Nanobody Mutants Against a Lipocalin-like Domain Protein: Problems and Solutions

The target is a lipocalin-like domain protein from Rhodobacterales, and the binder is a nanobody. Both are numbered sequentially along the chains shown.

Target sequence: MLVALLAGCAAPSLPRAPLPLRNPTAPVASQLDATLARLSGDWVVVQGAGMAPGTALGFGPGSVRIGGAALPASDTGKGRLMLGGQAVWVHWLDADNRTAAMGDPGGGRVWIMDRTGAPGERLTAAREILSWYGYDLARLEAR
Starting binder sequence: QVQLQESGGGLVQAGGSLRLSCAASGNTSSIRSMGWYRQAPGKEREFVAAIFSGGYTQYADSVKGRFTISRDNAKNTVYLQMNSLKPEDTAVYYCASGPHTYWGQGTQVTVSS

Modelled complex:
Amino acid sequence: MLVALLAGCAAPSLPRAPLPLRNPTAPVASQLDATLARLSGDWVVVQGAGMAPGTALGFGPGSVRIGGAALPASDTGKGRLMLGGQAVWVHWLDADNRTAAMGDPGGGRVWIMDRTGAPGERLTAAREILSWYGYDLARLEAR
Amino acid sequence: QVQLQESGGGLVQAGGSLRLSCAASGNTSSIRSMGWYRQAPGKEREFVAAIFSGGYTQYADSVKGRFTISRDNAKNTVYLQMNSLKPEDTAVYYCASGPHTYWGQGTQVTVSS
Repeated sequence: MLVALLAGCAAPSLPRAPLPLRNPTAPVASQLDATLARLSGDWVVVQGAGMAPGTALGFGPGSVRIGGAALPASDTGKGRLMLGGQAVWVHWLDADNRTAAMGDPGGGRVWIMDRTGAPGERLTAAREILSWYGYDLARLEAR
Repeated sequence: QVQLQESGGGLVQAGGSLRLSCAASGNTSSIRSMGWYRQAPGKEREFVAAIFSGGYTQYADSVKGRFTISRDNAKNTVYLQMNSLKPEDTAVYYCASGPHTYWGQGTQVTVSS
């Protein structure tokens, strides 16, 4: 009976409004020199919440393609972006522009992305940095 | 359990330098990242710098280019080299083990103008 399934069969009681993925009282920072230009090109999500592993991103001037959908992108400085009208901070971009840790400090999304999908030891560093900024790593999905 | 002990704080004139140390002891095999926070009177504690696995570092905007964090893994010790100090750097500096599980007792840094 479909009604019985809708009546709360194991469904979480959590609201559809997102529970924050980040402790809002944790000190947080973005990487000052992580620019939209440095992010240019193709990426794949390796771990994420609110951004599924395997999602492709392509950054261009003024735009980002996420899973086939093009959105406006702007660089507001100091490693802080607006993607499709949502704030996204670059918490870490490695020196070779290969792996990045991205997040919404309001707790709506967080992900780690890599140019090849195989970040190696950079994955450990990205996870540590996100944890340091208060993101709940237990909620990250991984491929 | 981990204990963190800061040292190296003191009084210095603006433009000067100090080097802080944070030595970790106890069950240090669980420590993967270490860093520094600071708190001025009447203000909230703010992030300063941290060092992570693989030697990757992060800095607060207000200190980048002036402060350098480093680690001596053999000694389980993290250092904060503070150059070009300003009166606004005056604070108690706390060492932390990530993510904020263990804290030192703090060391006072006072930068006079």

Every structure and outcome below is a computational prediction; none comes from an assay.

The site on the target centers on a helical stretch from Glu121 to Tyr133, with Trp92 on a strand and loop residues such as Pro27, Ala29, Leu32 and Asp94 around it. In the starting model, binder residues Ser33, Tyr37, Phe47, Ala50, Phe52 and His100 all pack against target Trp132. Binder Ser53 hydrogen-bonds to target Glu128, and binder Lys64 forms a salt bridge with target Asp33. The starting design is the first current lead, and each mutant is compared with the current lead of its moment.

1. Problem: The first mutant carries S33R in CDR1 and Y56W in CDR2. In the binder, Ser33 packs on target Trp132, and Tyr56 packs on target Trp92 and Ala125. Is the pair positive, negative or null for predicted affinity?
Solution: Negative, most likely, and by a large margin; the current lead stays. The model finds no dependable placement for either new side chain. Both are larger than what they replace, so crowding is a possible reason, but the pair cannot show which change matters more.

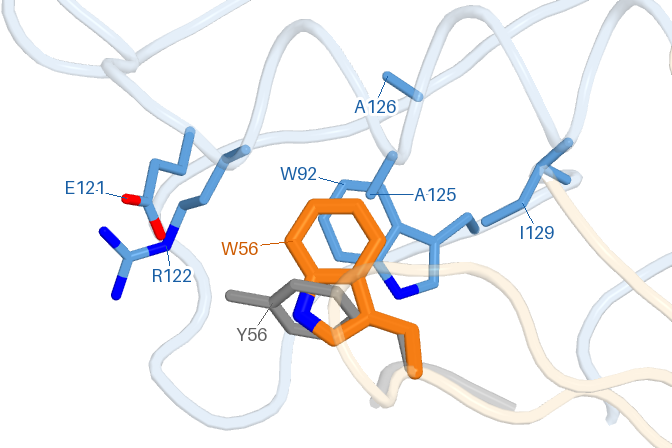
Close-up of Y56W laid onto the earlier design's pose, with the old side chain in gray, the new one in orange and target residues, including Trp92, Glu121 and Ala125, in blue. Here and below, any dashes link polar atoms that lie close in one sampled model; the text counts only contacts that most of the models share.

2. Problem: The next mutant combines S53K in CDR2 with G98L in CDR3. Binder Ser53 hydrogen-bonds to target Glu128 through both its backbone and its side chain, while Gly98 only grazes target Trp132. Does the pair make the binder stickier to the target?
Solution: No, it is predicted to be much less sticky, and the current lead stays. No trustworthy contacts emerge for the new residues. Lysine's positive charge might seem to suit Glu128, so charge alone does not explain the result; the added bulk at both positions may.

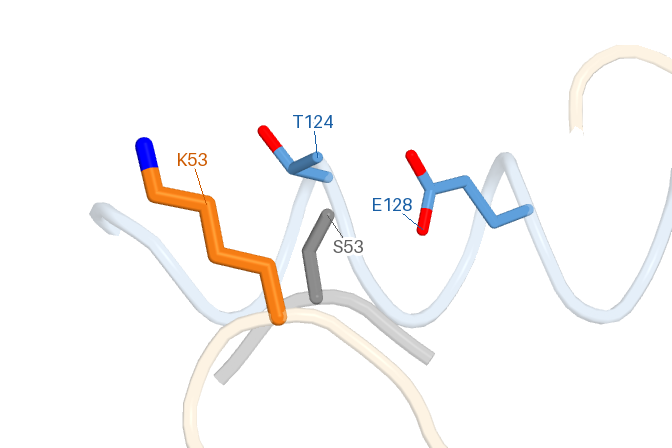
Close-up of S53K, with target residues Thr124 and Glu128.

3. Problem: This mutant pairs F52W in CDR2 with P99T in CDR3. Binder Phe52 packs on target Glu128, Ile129 and Trp132, and binder Pro99 packs on target Ser131. What is the predicted binding consequence?
Solution: Decline, and a large one; the current lead stays. The model cannot place the new side chains with confidence. Tryptophan keeps the aromatic character but is bigger than phenylalanine, so a tight fit is a plausible reason, though P99T may share the blame.

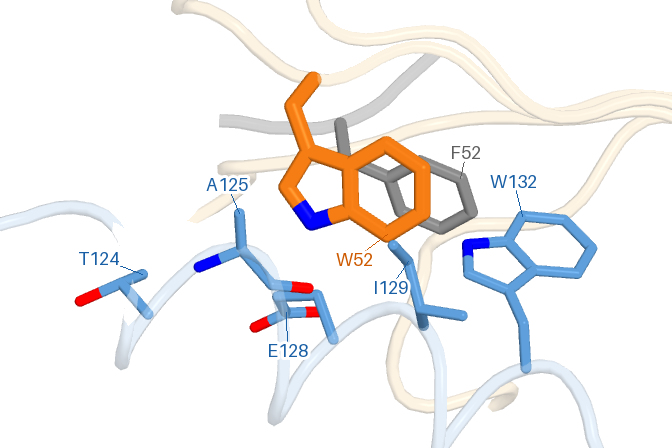
Close-up of F52W, with target residues Thr124, Ala125, Glu128, Ile129 and Trp132.

4. Problem: Here two CDR2 aromatics shrink together, through F52G and Y56S. Binder Phe52 packs on target Glu128, Ile129 and Trp132, and binder Tyr56 on target Trp92 and Ala125. Is the mutant better, worse or a tie?
Solution: Worse, by prediction, and far worse; the current lead stays. The binding pose is no longer reliable. Glycine and serine offer much less surface for packing, which probably contributes, but the two losses cannot be separated.

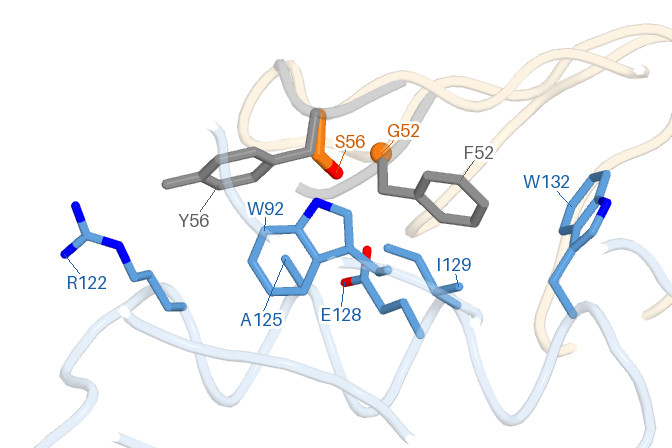
Close-up of Y56S and F52G laid onto the earlier design's pose, with target residues including Trp92, Ala125, Glu128 and Trp132.

5. Problem: This mutant makes two small changes, S53T in CDR2 and G98S in CDR3. Binder Ser53 holds target Glu128 by backbone and side-chain hydrogen bonds, and Gly98 has only slight contact with target Trp132. Is the pair positive, negative or null for predicted affinity?
Solution: Null, most likely, so the current lead stays. Thr53 keeps both kinds of hydrogen bond to Glu128 and also packs on target Thr124, while Ser98 still only grazes Trp132. Binder Phe47 gains packing on target Ala29. Threonine is close to serine in size and polarity, which likely explains why little changes.

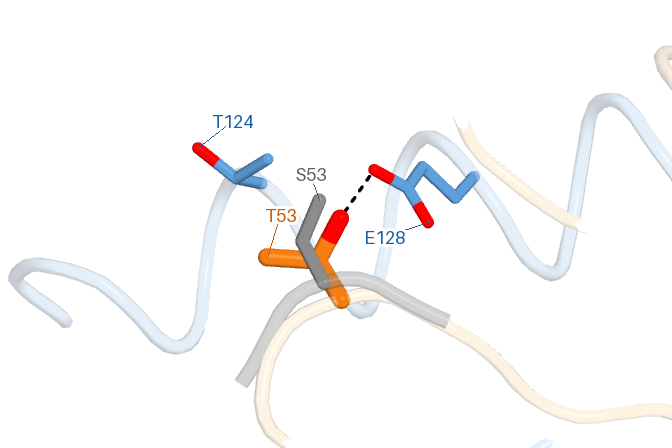
Close-up of S53T, with target residues Thr124 and Glu128.

6. Problem: This mutant joins S33I in CDR1 to T101D in CDR3. Binder Ser33 packs on target Trp132, and binder Thr101 has no steady contact with the target. Does the pair make the binder stickier?
Solution: No, it is predicted to be much less sticky, and the current lead stays. Neither new residue has a dependable modelled position. Isoleucine is bulkier than serine and lacks its hydroxyl, which may not suit a spot close to charged Glu128, but T101D is not ruled out as a cause.

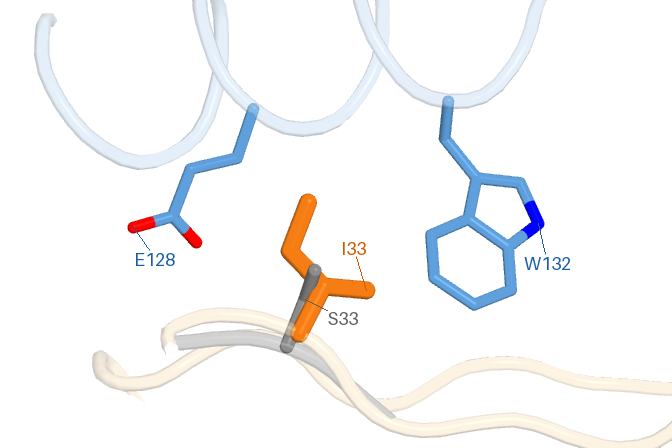
Close-up of S33I laid onto the earlier design's pose, with target residues Glu128 and Trp132.

7. Problem: Two CDR1 neighbors change at once, through R32L and S33Q. Binder Arg32 lies near target Glu128 with little contact, and binder Ser33 packs on target Trp132. What is the predicted binding consequence?
Solution: Decline, clear but not extreme; the current lead stays. Gln33 packs on both Glu128 and Trp132, and Leu32 still only brushes Glu128. The contacts therefore do not account for the drop. Losing arginine's positive charge near an acidic residue is one possible reason.

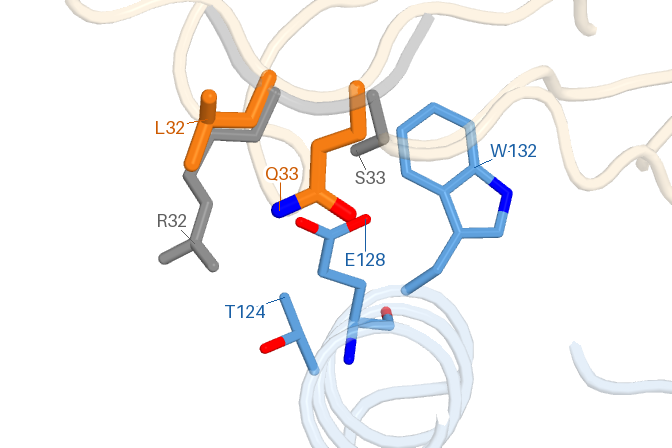
Close-up of S33Q and R32L, with target residues Thr124, Glu128 and Trp132.

8. Problem: This mutant brings in two large aromatics, S33Y in CDR1 and P99W in CDR3. Binder Ser33 packs on target Trp132, and binder Pro99 on target Ser131. Is it better, worse or a tie?
Solution: Worse, by prediction, and far worse; the current lead stays. The model gives no credible arrangement for the new rings. Both changes add much bulk, so overcrowding is a reasonable inference, without showing which ring does more harm.

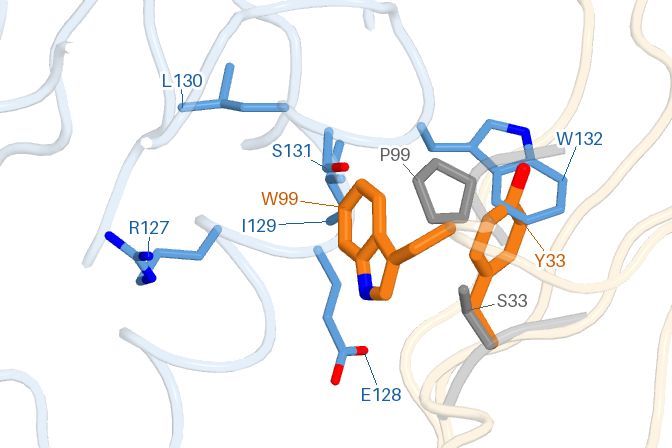
Close-up of P99W and S33Y laid onto the earlier design's pose, with target residues including Glu128, Ser131 and Trp132.

9. Problem: The mutant here has S33T in CDR1 and Q58I in CDR2. Binder Ser33 packs on target Trp132, and the side chain of binder Gln58 hydrogen-bonds to the backbone of target His91. Is the pair positive, negative or null for predicted affinity?
Solution: Positive, most likely, and the mutant becomes the current lead. Thr33 packs on Glu128 as well as Trp132. Ile58 gives up the hydrogen bond and packs on target Ile129 and Tyr133 instead. Greasy contact with these residues may repay the lost bond, though the gain belongs to the pair.

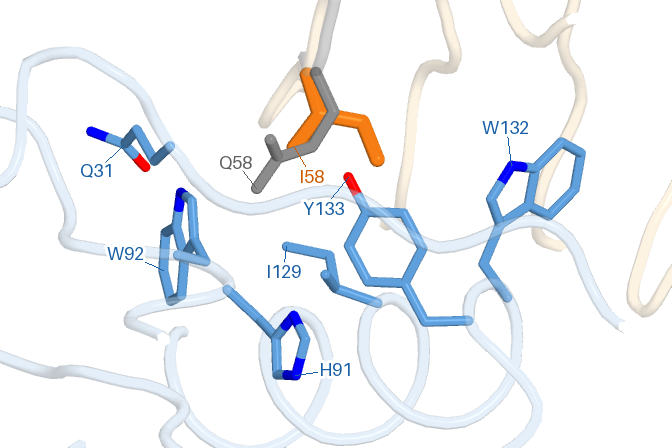
Close-up of Q58I, with target residues including His91, Ile129, Trp132 and Tyr133.

10. Problem: On the new lead, F52V in CDR2 is combined with T101D in CDR3. Binder Phe52 packs on target Glu128, Ile129 and Trp132, and binder Thr101 has no steady contact. Does the pair make the binder stickier?
Solution: Yes, it is predicted to be stickier, and the mutant becomes the current lead. Val52 packs on Ala125 and Glu128, while Asp101 still has no steady contact. Binder Phe47 gains packing on target Ala29 and Tyr133. The smaller valine may let the surfaces settle differently, but the pair leaves its own share unknown.

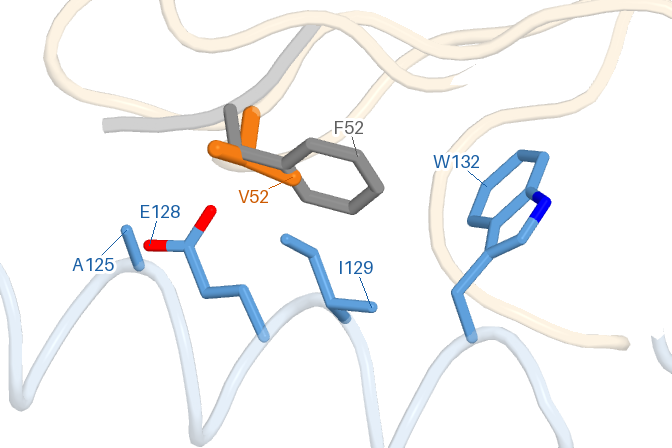
Close-up of F52V, with target residues Ala125, Glu128, Ile129 and Trp132.

11. Problem: This mutant restores phenylalanine through V52F in CDR2 and adds P99A in CDR3. In the current lead, binder Val52 packs on target Ala125 and Glu128, and binder Pro99 on target Ser131 and Trp132. What is the predicted binding consequence?
Solution: Decline, and a large one; the current lead stays. Phe52 again packs on Glu128, Ile129 and Trp132, but Ala99 has no steady contact, and Phe47 loses Ala29 and Tyr133. Alanine's smaller surface probably costs packing, yet the phenylalanine may also contribute.

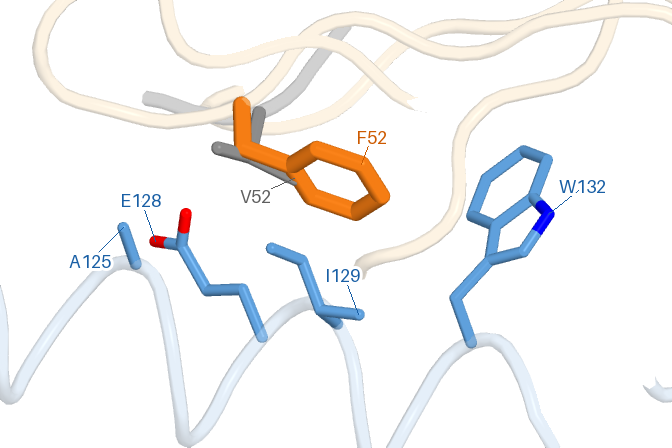
Close-up of V52F, with target residues Ala125, Glu128, Ile129 and Trp132.

12. Problem: S53K returns, now with H100L in CDR3. Binder Ser53 hydrogen-bonds to target Glu128 through backbone and side chain, and binder His100 makes only slight contact with target Ala26 and Pro27. Is the mutant better, worse or a tie?
Solution: Worse, by prediction, and far worse; the current lead stays. Again there is no reliable pose to read. S53K has now appeared in two strongly losing pairs with different partners, which casts suspicion on the long lysine without proving its guilt.

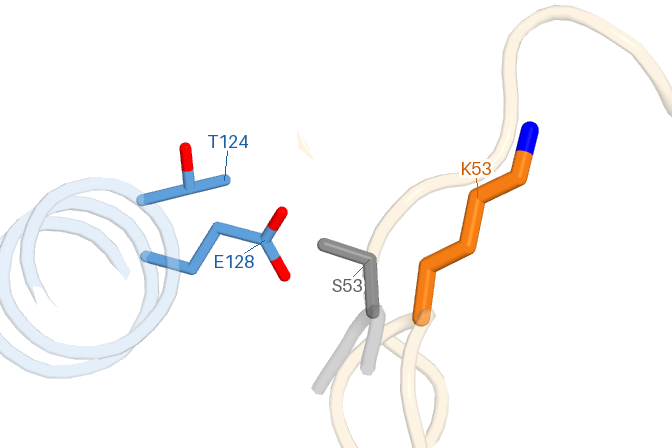
Close-up of S53K laid onto the earlier design's pose, with target residues Thr124 and Glu128.

13. Problem: This mutant carries R32N in CDR1 and V52K in CDR2. Binder Arg32 sits lightly against target Glu128, and binder Val52 packs on target Ala125 and Glu128. Is the pair positive, negative or null for predicted affinity?
Solution: Negative, most likely, by a large margin; the current lead stays. The model does not commit to a position for either residue. Lysine puts a charge where valine packs on Ala125, and asparagine removes arginine's positive charge near Glu128; either could hurt.

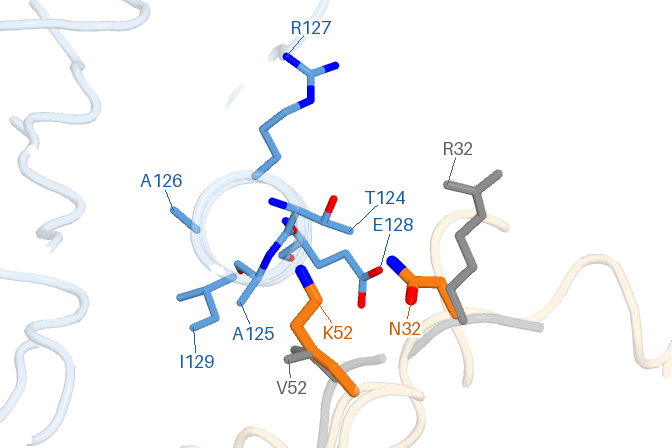
Close-up of V52K and R32N laid onto the earlier design's pose, with target residues including Ala125, Glu128 and Ile129.

14. Problem: The mutant here has S30A in CDR1 and Y56R in CDR2. Binder Ser30 has no steady contact with the target, and binder Tyr56 packs on target Trp92 and Ala125. Does the pair make the binder stickier?
Solution: Yes, it is predicted to be stickier, and the mutant becomes the current lead. Arg56 still packs on Trp92 and forms salt bridges with target Asp94 and Glu121, although it sits near the like charge of target Arg122. Ala30 remains without steady contact. Opposite charges are the likely reason, with S30A's share untested.

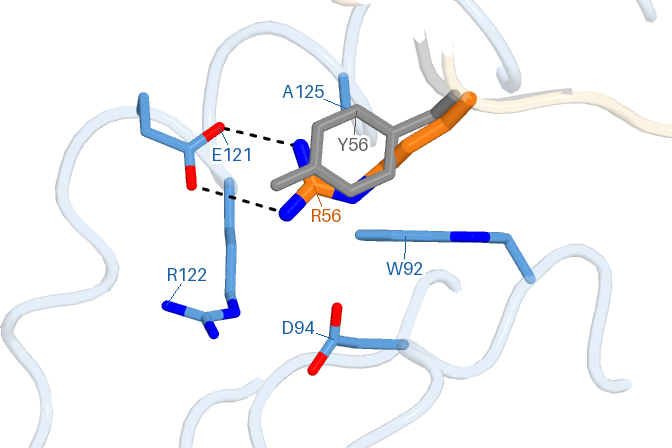
Close-up of Y56R, with target residues Trp92, Asp94, Glu121, Arg122 and Ala125.

15. Problem: This mutant combines T33K in CDR1 with S97M in CDR3. Binder Thr33 hydrogen-bonds to target Glu128 and packs on target Trp132, while binder Ser97 has only a slight touch on Trp132. What is the predicted binding consequence?
Solution: Decline, and a large one; the current lead stays. No confident position appears for either new side chain. Both are longer than the ones they replace, so poor fit beside Trp132 is a fair inference, and lysine's charge evidently does not rescue the pair.

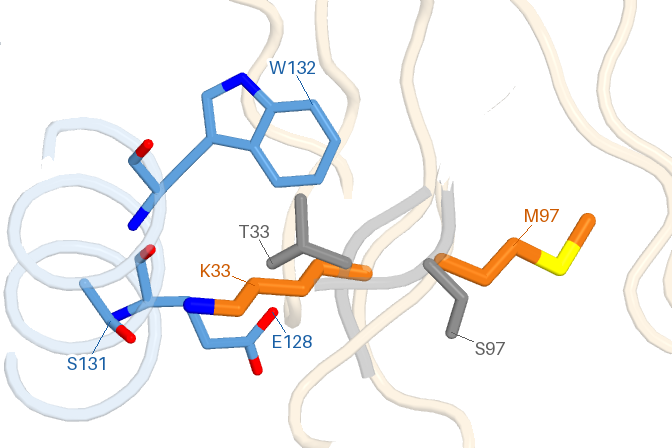
Close-up of T33K and S97M laid onto the earlier design's pose, with target residues Glu128, Ser131 and Trp132.

The overall best is the mutant that adds S30A and Y56R, which also carries S33T, F52V, Q58I and T101D. It is predicted to bind far better than the starting design.

Final binder sequence: QVQLQESGGGLVQAGGSLRLSCAASGNTSAIRTMGWYRQAPGKEREFVAAIVSGGRTIYADSVKGRFTISRDNAKNTVYLQMNSLKPEDTAVYYCASGPHDYWGQGTQVTVSS

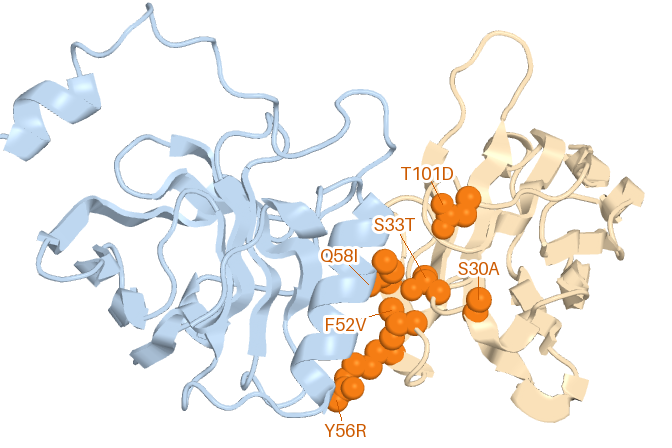
The whole final complex, with the target in pale blue, the binder in pale orange and the side chains that differ from the start as orange spheres.

What does this target want from a binder? The predictions favor a compact, mostly greasy surface against Trp132, Ile129 and Tyr133, with polar or charged groups set where the target offers partners. Binder Tyr37, Phe47 and Ala50 supply part of that surface and are never changed, so their importance is inferred from contacts alone.

At position 33, a small polar residue is favored: threonine sits in the best design, glutamine appears in a weaker pair, and arginine, lysine, isoleucine and tyrosine all appear in strongly losing ones. Position 53 should stay small and able to hydrogen-bond to Glu128; serine and threonine look equivalent, while lysine is best avoided. At position 52, valine is favored in the final setting, while tryptophan, glycine and lysine fall in losing pairs. Phenylalanine serves the starting design, but its return fails alongside P99A.

Position 56 favors arginine, which can reach Asp94 and Glu121, and position 58 favors isoleucine against Ile129 and Tyr133. Keeping Arg32 near Glu128 and Pro99 against Trp132 is the cautious choice, since every replacement tried there belongs to a losing pair. Ala30 and Asp101 have no steady contact, so their value remains unclear. Because the changes always come in pairs, these are leanings to test one at a time, not settled rules.